# Shaping an antibody Fv around a loop glutamine

A glutamine in a target loop sits where the two chains of this antibody Fv meet, hydrogen-bonded by VH glutamates and flanked by nonpolar side chains. The target is a bacterial winged helix-turn-helix transcriptional regulator. Every structure here, and every verdict on binding, comes from computation rather than measurement.

Target sequence: MVQTTINKRFDAHLGVHGISFSEFIIMFHLSIAPQQKLRRIDLAGRVGLTASGITRLLAPMEKIGLIEKETNQRDARVSLVRLSNTGTKILGEASLTLEHAATSILQNADNESLEALHRLLNNLGATIE

Starting design: VH: QVQLQESGAEVMKPGASVKISCKATGYNFRWYWIEWMKQRPGGGLEYIGEILGLYGRTYYNEKFKGKATFTADTSSNTAYMQLSSLTSEDSAVYYCARLDIPLAYWGQGTTLTVSS VL: DIELTQSPATLSVTPGDSVSLSCRASQSVGKKLHWYQQKSHEPPRLLIKYASELMSGIPSRFSGSGSGTDFTLSINSVETEDFGMYFCGQDSGYPPTFGGGTKLEIK

Here is the predicted structure of the unmutated complex.
């Protein structure tokens, strides 16, 4: 109930950027990984989704250019996803929107407040979906 | 107009430490990784590691663990690399670059000379 | 680490010649191979990303091909401004790595 309410509130704020809260969380986890990329299975684990769940979310994100899939012909078992340059730009813009939306929770918007929000989202990431 | 401006050339003695800066303008500094590279004269580029301004999150090439230390200051949009216990092997040009898969925006380079 | 081997080490050519530069990876990097140009006392400049995608503002005489382990940078009709060092770089594996470079010089 509380997690669903949080998702609905953030979805409403992110609508101006054309992304959902789930898409924001995916891009966030990619952005903090080295080279802005993760194996699909690692990304699924970080956001608390099954392999099929992550695949269903990634497909539309790839179509609009927020992420890119990477195929390795010599190691087909490795499926990598990376944040695109467009995805990074939108993530930065959406982050400012969520920072403003969370201001009443944290009382003062600053870099420490933004990092505290991202830590809370990381703790919630395994349970938000 | 993404720009990366590195600090000026340095001449150092063996055993000293040096701190090279990379000031970013024209974009939201905290959401992009800054990568650091070493280029010795006549040699290719070596990846040292990377730092993300948001958390000061760092990754280091194993070759440079203990040699290089990254920090970032989001209030000044500046990334820093400290090189410790300098030897003549550390004489090189050092570049910062923004991760824009691949690396499209580079600083002008900082020449470090380590000599007695 | 993924090793990138560039050949030849030096190419001596006359303006107007067409050339090909080779980059070979020790294991597959898919299309994650990028080409850089570096002139004296300048930072590298990205020419081609993902093996074959020409960057905006780069003359069409430059082209790239290949995938997996074998890659080629081609320059049709070298101009005097093209002399300098050329590096390949990969970001398929961690850490990212670069080739040793090919020097393109005037004959």
């Amino acid at each position: 109930m509380v997690q669903t309410t949080i998702n609905k509130r953030f979805d409403a704020h992110l609508g101006v950027h054309g992304i959902s809260f789930s898409e924001f969380i995916i891009m966030f986890h990619l952005s903090i990984a080295p080279q802005q990329k993760l194996r699909r299975i690692d990304l699924a684990g970080r956001v608390g989704l099954t392999a099929s769940g992550i695949t269903r979310l990634l497909a539309p994100m790839e179509k609009i250019g927020l992420i890119e899939k990477e195929t390795n012909q010599r190691d087909a078992r490795v499926s990598l996803v990376r944040l695109s340059n467009t995805g990074t730009k939108i993530l930065g813009e959406a982050s400012l929107t969520l920072e403003h939306a969370a201001t009443s929770i944290l009382q003062n918007a600053d870099n420490e407040s933004l990092e505290a929000l991202h830590r809370l989202l990381n703790n919630l990431g395994a349970t938000i979906e | 107009q993404v720009q990366l401006q590195e600090s000026g050339a340095e001449v150092m003695k063996p055993g000293a430490s040096v701190k090279i800066s990379c000031k970013a303008t024209g974009y939201n500094f905290r959401w992009y990784w800054i990568e650091w590279m070493k280029q010795r004269p006549g040699g290719g580029l070596e990846y040292i590691g990377e730092i993300l301004g948001l958390y000061g999150r760092t990754y280091y090439n194993e070759k440079f663990k203990g040699k290089a230390t990254f920090t970032a200051d989001t209030s000044s949009n500046t990334a820093y690399m400290q090189l410790s216990s300098l030897t003549s092997e550390d004489s090189a040009v050092y570049y910062c670059a923004r991760l824009d898969i691949p690396l499209a925006y580079w600083g002008q380079g900082t020449t470090l000379t380590v000599s007695s | 680490d993924i090793e990138l081997t560039q050949s030849p080490a030096t190419l001596s050519v006359t303006p107007g010649d067409s050339v090909s530069l080779s980059c070979r990876a020790s294991q597959s990097v898919g299309k994650k191979l990028h080409w850089y140009q570096q002139k004296s006392h300048e930072p590298p400049r990205l020419l081609i990303k993902y093996a074959s995608e020409l960057m905006s503002g780069i003359p069409s005489r430059f082209s790239g091909s290949g995938s997996g382990t074998d890659f080629t940078l081609s320059i049709n009709s070298v101009e005097t401004e093209d002399f300098g060092m050329y590096f390949c770089g990969q970001d398929s594996g961690y850490p990212p790595t670069f080739g040793g470079g090919t020097k393109l010089e005037i004959k």

Numbering runs sequentially along each chain, not by an antibody scheme. Binder residues carry VH or VL; all others belong to the target.

The glutamine is Q35, held by VH E35, VH E50, VH L99 and VL P96. On one side, VH W31 lies against the helical residues F28, L91, G92 and S95. On the other, VL meets the strand residues K37, E70 and R82.

## VL S92T

Q: What happens when this CDR-L3 serine gains a methyl group?

A: VL S92T is predicted to weaken binding relative to the starting design, which remains the running best. The serine hydrogen-bonds to K37 through its backbone. Threonine could in principle do the same, but this candidate has no reliably modelled complex, so the cause is unclear.

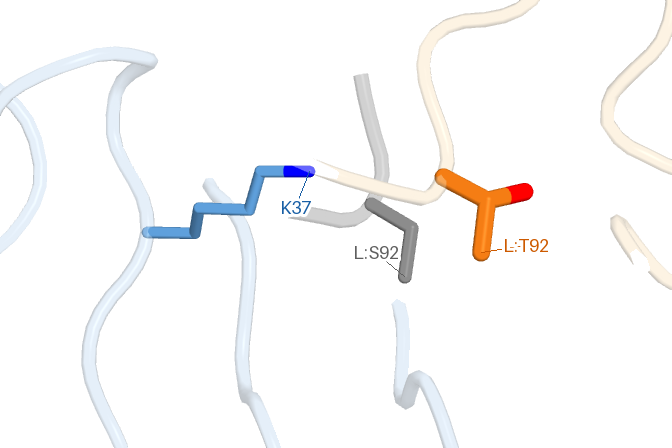
VL S92T beside target K37, with the old side chain gray, the new one orange and the target blue. The close-ups each come from a single predicted structure, whose polar contacts are dashed; the discussion ignores those that don't recur across predictions.

## VH E50D, VH Y55N and VL S28N

Q: How does a shorter acid fare alongside two new asparagines?

A: With VH E50D, VH Y55N and VL S28N, predicted binding is weaker, and none is kept. In the running best, VH E50 hydrogen-bonds to Q35, while VH Y55 grazes F28 and VL S28 grazes N72. Aspartate may be too short to reach Q35, but the candidate's placement is uncertain and the replacements cannot be judged separately.

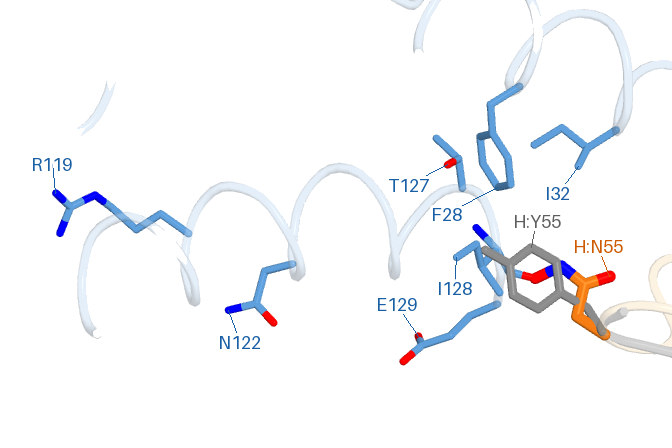
VH Y55N with target residues including F28, I32 and I128.

## VH L52R, VH Y55H and VH Y59L

Q: What follows from reworking three CDR-H2 side chains together?

A: The combination of VH L52R, VH Y55H and VH Y59L is expected to reduce affinity and is dropped. Beforehand, VH L52 rests on I32, VH Y59 rests on P34, and VH Y55 just reaches F28. Arginine may be a poor neighbour for nonpolar I32, though no dependable structure emerges to single it out.

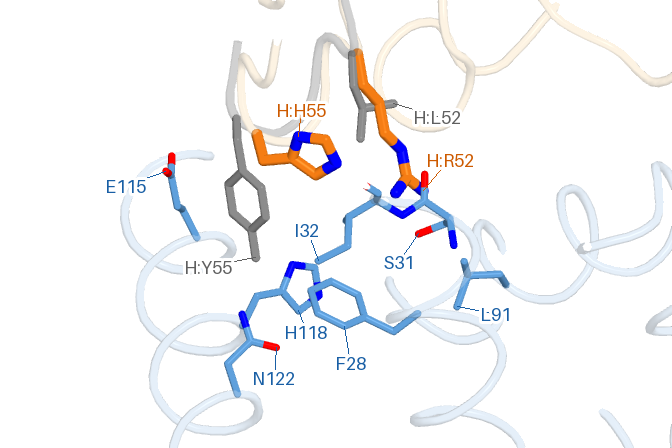
VH Y55H and VH L52R, overlaid on the earlier design's pose, with target F28, S31 and I32.

## VH A104G

Q: What does removing a methyl group from CDR-H3 do?

A: VH A104G is predicted to strengthen binding and enters the running best. Neither alanine nor glycine contacts the target consistently. The gains appear on the other chain, where VL K32 forms a salt bridge with E68 and VL Y50 hydrogen-bonds to it. Glycine may let the loop, or the pairing of VH with VL, settle differently.

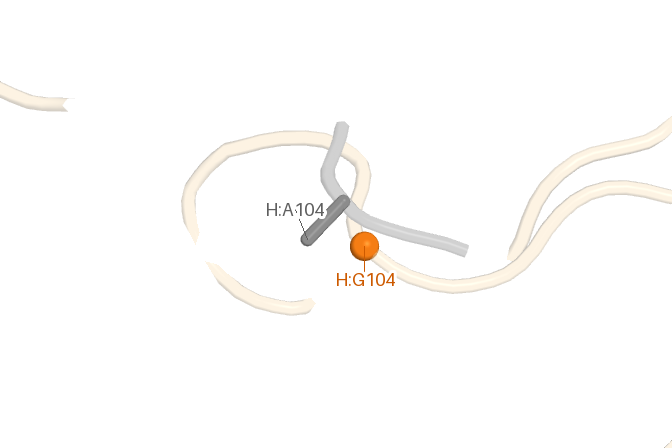
VH A104G, with no target residue close enough to be drawn.

## VH D100Q

Q: How does the complex respond when a CDR-H3 acid becomes a longer, neutral amide?

A: VH D100Q is predicted to destabilize the complex greatly, so aspartate stays. Its backbone hydrogen-bonds to N85, whereas the glutamine candidate cannot be placed with confidence. A backbone contact does not explain so large a loss; perhaps the acidic side chain helps shape the loop.

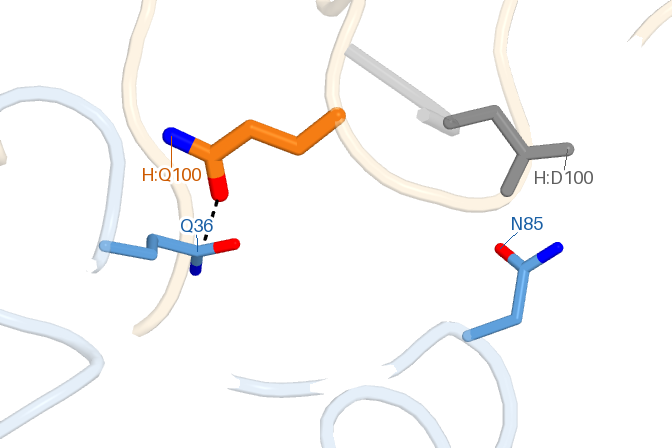
VH D100Q with target Q36 and N85.

## VL S92Y

Q: What is the effect of an aromatic ring at this CDR-L3 position?

A: Predicted binding is far weaker with VL S92Y, and serine is retained. The serine's backbone bonds to K37, but no trustworthy arrangement is found for tyrosine. Since threonine also loses ground, a small, unbranched residue may suit this stretch of loop.

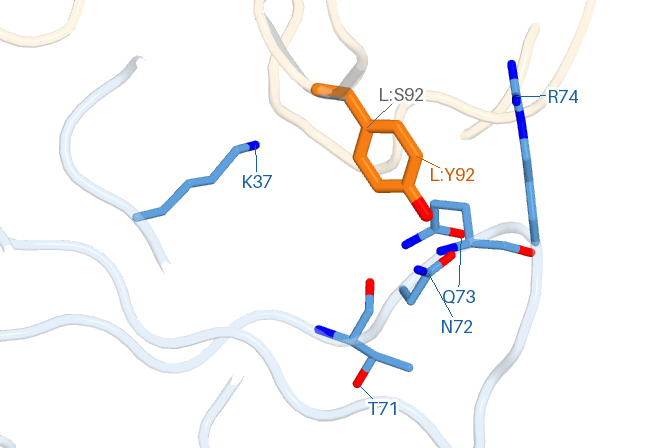
VL S92Y, overlaid on the earlier design's pose, with target K37, N72, Q73 and R74.

## VH Y55G

Q: What happens when this CDR-H2 side chain is removed altogether?

A: VH Y55G is expected to reduce affinity sharply and is discarded. In the running best, the tyrosine sits against F28. Glycine offers no ring and loosens the backbone, either of which could matter, although the candidate's own contacts are unresolved.

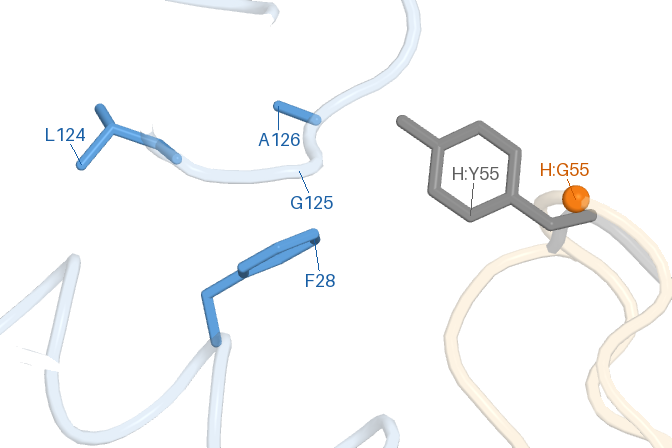
VH Y55G with target F28, L124, G125 and A126.

## VH Y55R

Q: How does a long, charged side chain do at the same position?

A: VH Y55R is predicted to weaken binding greatly, leaving the running best unchanged. Tyrosine's contact with F28 gives way to a complex too uncertain to interpret. Read alongside the glycine result, this suggests that bulk alone is not enough and that tyrosine's broad, neutral ring suits the patch.

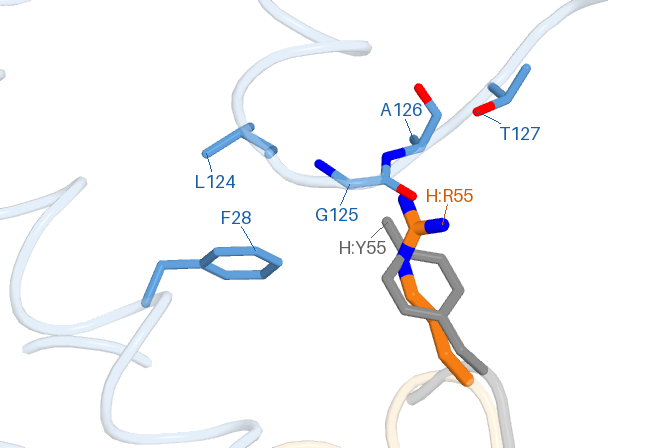
VH Y55R, overlaid on the earlier design's pose, with target F28, L124 and G125.

## VH N28T, VL S28F and VL K32R

Q: What comes of changing the first CDR of both chains?

A: Together, VH N28T, VL S28F and VL K32R make predicted binding far weaker, and the set is dropped. In the running best, VH N28 skims G92, VL S28 has no lasting contact, and VL K32 pairs with E68 and E70 near the like-charged R82. The candidate lacks a credible bound structure, and the old contacts cannot tell us which replacement is responsible.

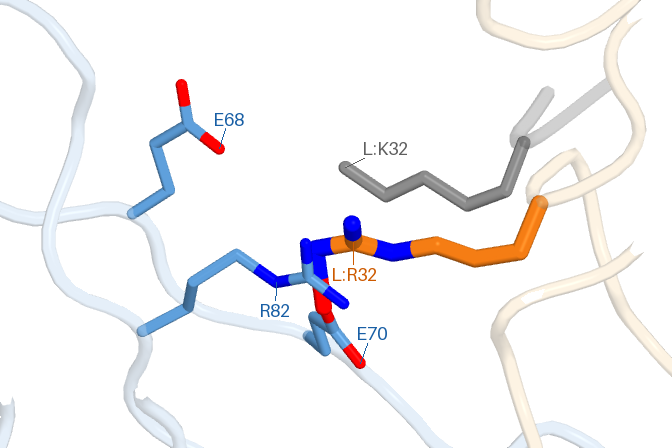
VL K32R with target E68, E70 and R82.

## VL Y94L

Q: How does leucine compare with tyrosine in CDR-L3?

A: VL Y94L is predicted to stabilize the complex and joins VH A104G in the running best. Tyrosine only brushes Q35, whereas leucine nestles against it. VH W33 also gains packing against A33 and P34, plus a hydrogen bond to the A33 backbone. The smaller side chain probably lets this target loop seat more closely.

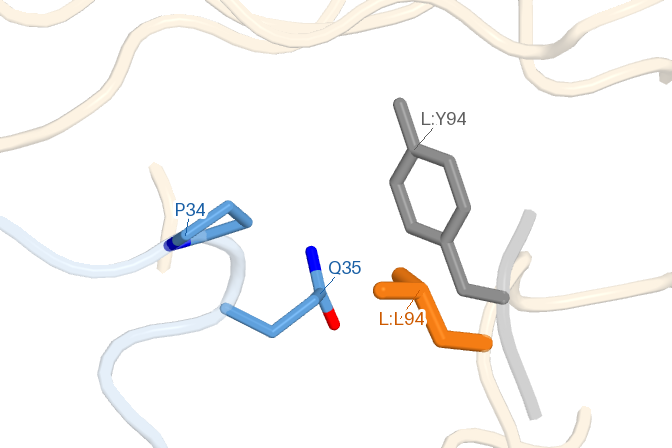
VL Y94L with target P34 and Q35.

## VH I101Q

Q: What changes when a nonpolar CDR-H3 side chain becomes polar?

A: VH I101Q is expected to reduce affinity, so the running best keeps isoleucine. Both residues lie against R82 and bond to N85 through their backbone. Glutamine adds packing against N85 and hydrogen bonds to Q36, R82 and the Q35 backbone.

Elsewhere, however, VL D91 loses its salt bridge and packing with R82, and VL Y50 switches its hydrogen bond from E68 to R82. In this setting, those losses may outweigh the new bonds.

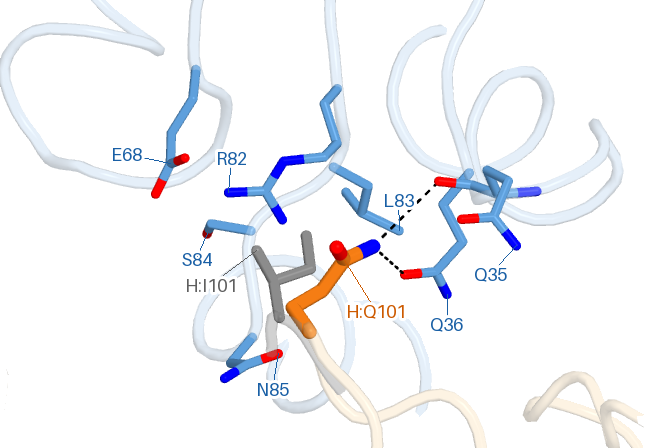
VH I101Q with target Q35, Q36, E68, R82 and N85.

## VL P96L

Q: What happens when leucine takes the place of a CDR-L3 proline?

A: VL P96L is predicted to destabilize the complex severely, and proline stays. In the running best its ring lies against Q35; the leucine candidate yields no reliable contacts to compare. Proline's compact, rigid ring may hold the loop in a shape that accommodates Q35.

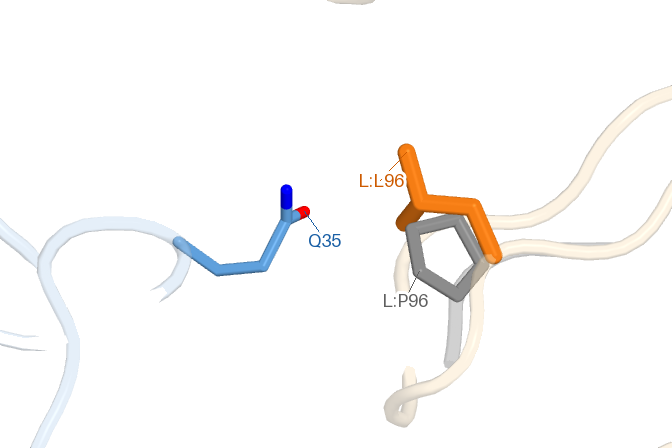
VL P96L, overlaid on the earlier design's pose, with target Q35.

## VL K32R, VL S92Y and VL G93D

Q: How do a new arginine, tyrosine and aspartate fare together in VL?

A: VL K32R, VL S92Y and VL G93D are jointly predicted to weaken binding, and the running best stands. At this stage VL K32 pairs with E68 and leans on E70. Arginine forms salt bridges with both, but also presses against positively charged R82. The tyrosine preserves the backbone bond to K37, which the aspartate, like the glycine before it, scarcely reaches.

VH I101 gains contact with S84, while VL D91 loses its salt bridge and packing with R82. That loss may contribute, especially as the new aspartate finds no firm partner.

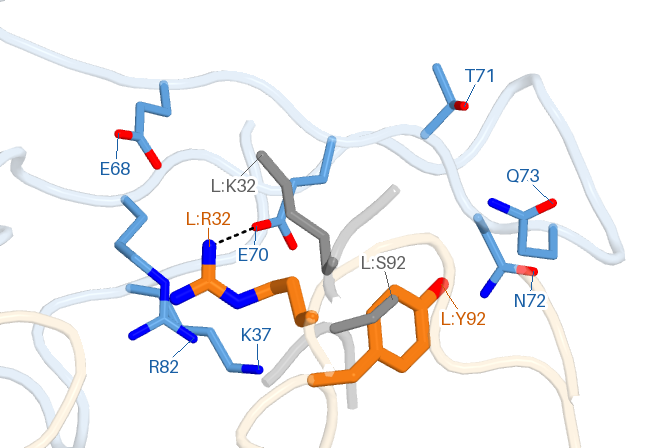
VL S92Y and VL K32R with target K37, E68, E70 and R82.

## VH I101Q, VL K32R and VL G93D

Q: What happens when the same arginine and aspartate accompany the CDR-H3 glutamine?

A: VH I101Q, VL K32R and VL G93D together are expected to enhance affinity, and all enter the running best. Glutamine keeps isoleucine's packing against R82 and trades its backbone bond to N85 for hydrogen bonds to Q36, R82 and the Q35 backbone. Arginine again bridges both E68 and E70, close against R82. Where glycine only grazed K37, aspartate now forms a salt bridge with R74.

Nearby, VL S28 gains hydrogen bonds to Q73 and R74, and the VL G30 backbone bonds to Q73. VH E50 loses packing against P34 and Q35, and VL D91 loses its backbone bond to K37. The new hold on Q73 and R74 may tip the balance, but no single replacement can be credited.

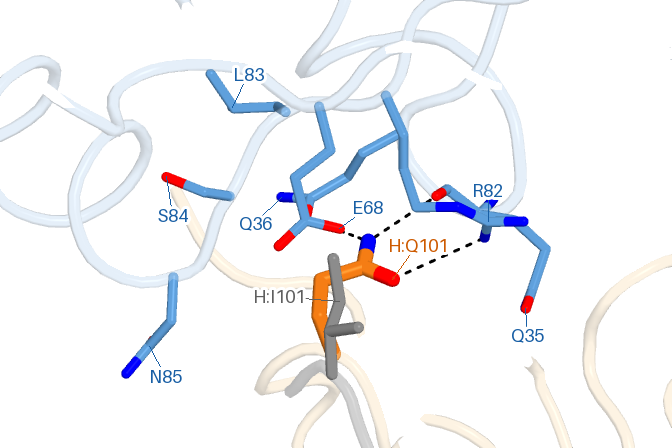
VH I101Q with target Q35, Q36, E68, R82 and N85.

## The overall best design

This last candidate is the overall best, with predicted binding far stronger than at the start and a confidently modelled interface. It carries VH I101Q, VH A104G, VL K32R, VL G93D and VL Y94L.

Final design: VH: QVQLQESGAEVMKPGASVKISCKATGYNFRWYWIEWMKQRPGGGLEYIGEILGLYGRTYYNEKFKGKATFTADTSSNTAYMQLSSLTSEDSAVYYCARLDQPLGYWGQGTTLTVSS VL: DIELTQSPATLSVTPGDSVSLSCRASQSVGKRLHWYQQKSHEPPRLLIKYASELMSGIPSRFSGSGSGTDFTLSINSVETEDFGMYFCGQDSDLPPTFGGGTKLEIK

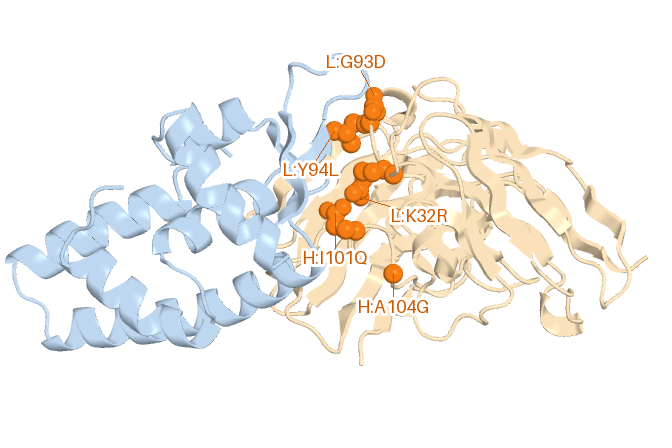
The whole final complex, with the target pale blue, the binder pale orange and side chains that differ from the start as orange spheres.

## What this target wants from a binder

The predictions favor a snug pocket for Q35, with VH E35 and VH E50 supplying hydrogen bonds and VH L99 and VL L94 supplying nonpolar walls. Beside it, they favor aromatic and aliphatic cover: VH W31 on the helical patch around F28, and VH W33, VH L52 and VH Y59 along I32 to P34.

The charged surface is matched by VH R30 at E99, VL R32 at E68 and E70, and VL D93 at R74, with polar VH Q101 meeting Q36 and R82. The last three of these binder residues are favored as a set; the glutamine alone is not.

The predictions also favor glycine at VH 104, which appears to act indirectly. They argue against enlarging VL S92 or giving up the tyrosine at VH 55, the aspartate at VH 100 or the proline at VL 96.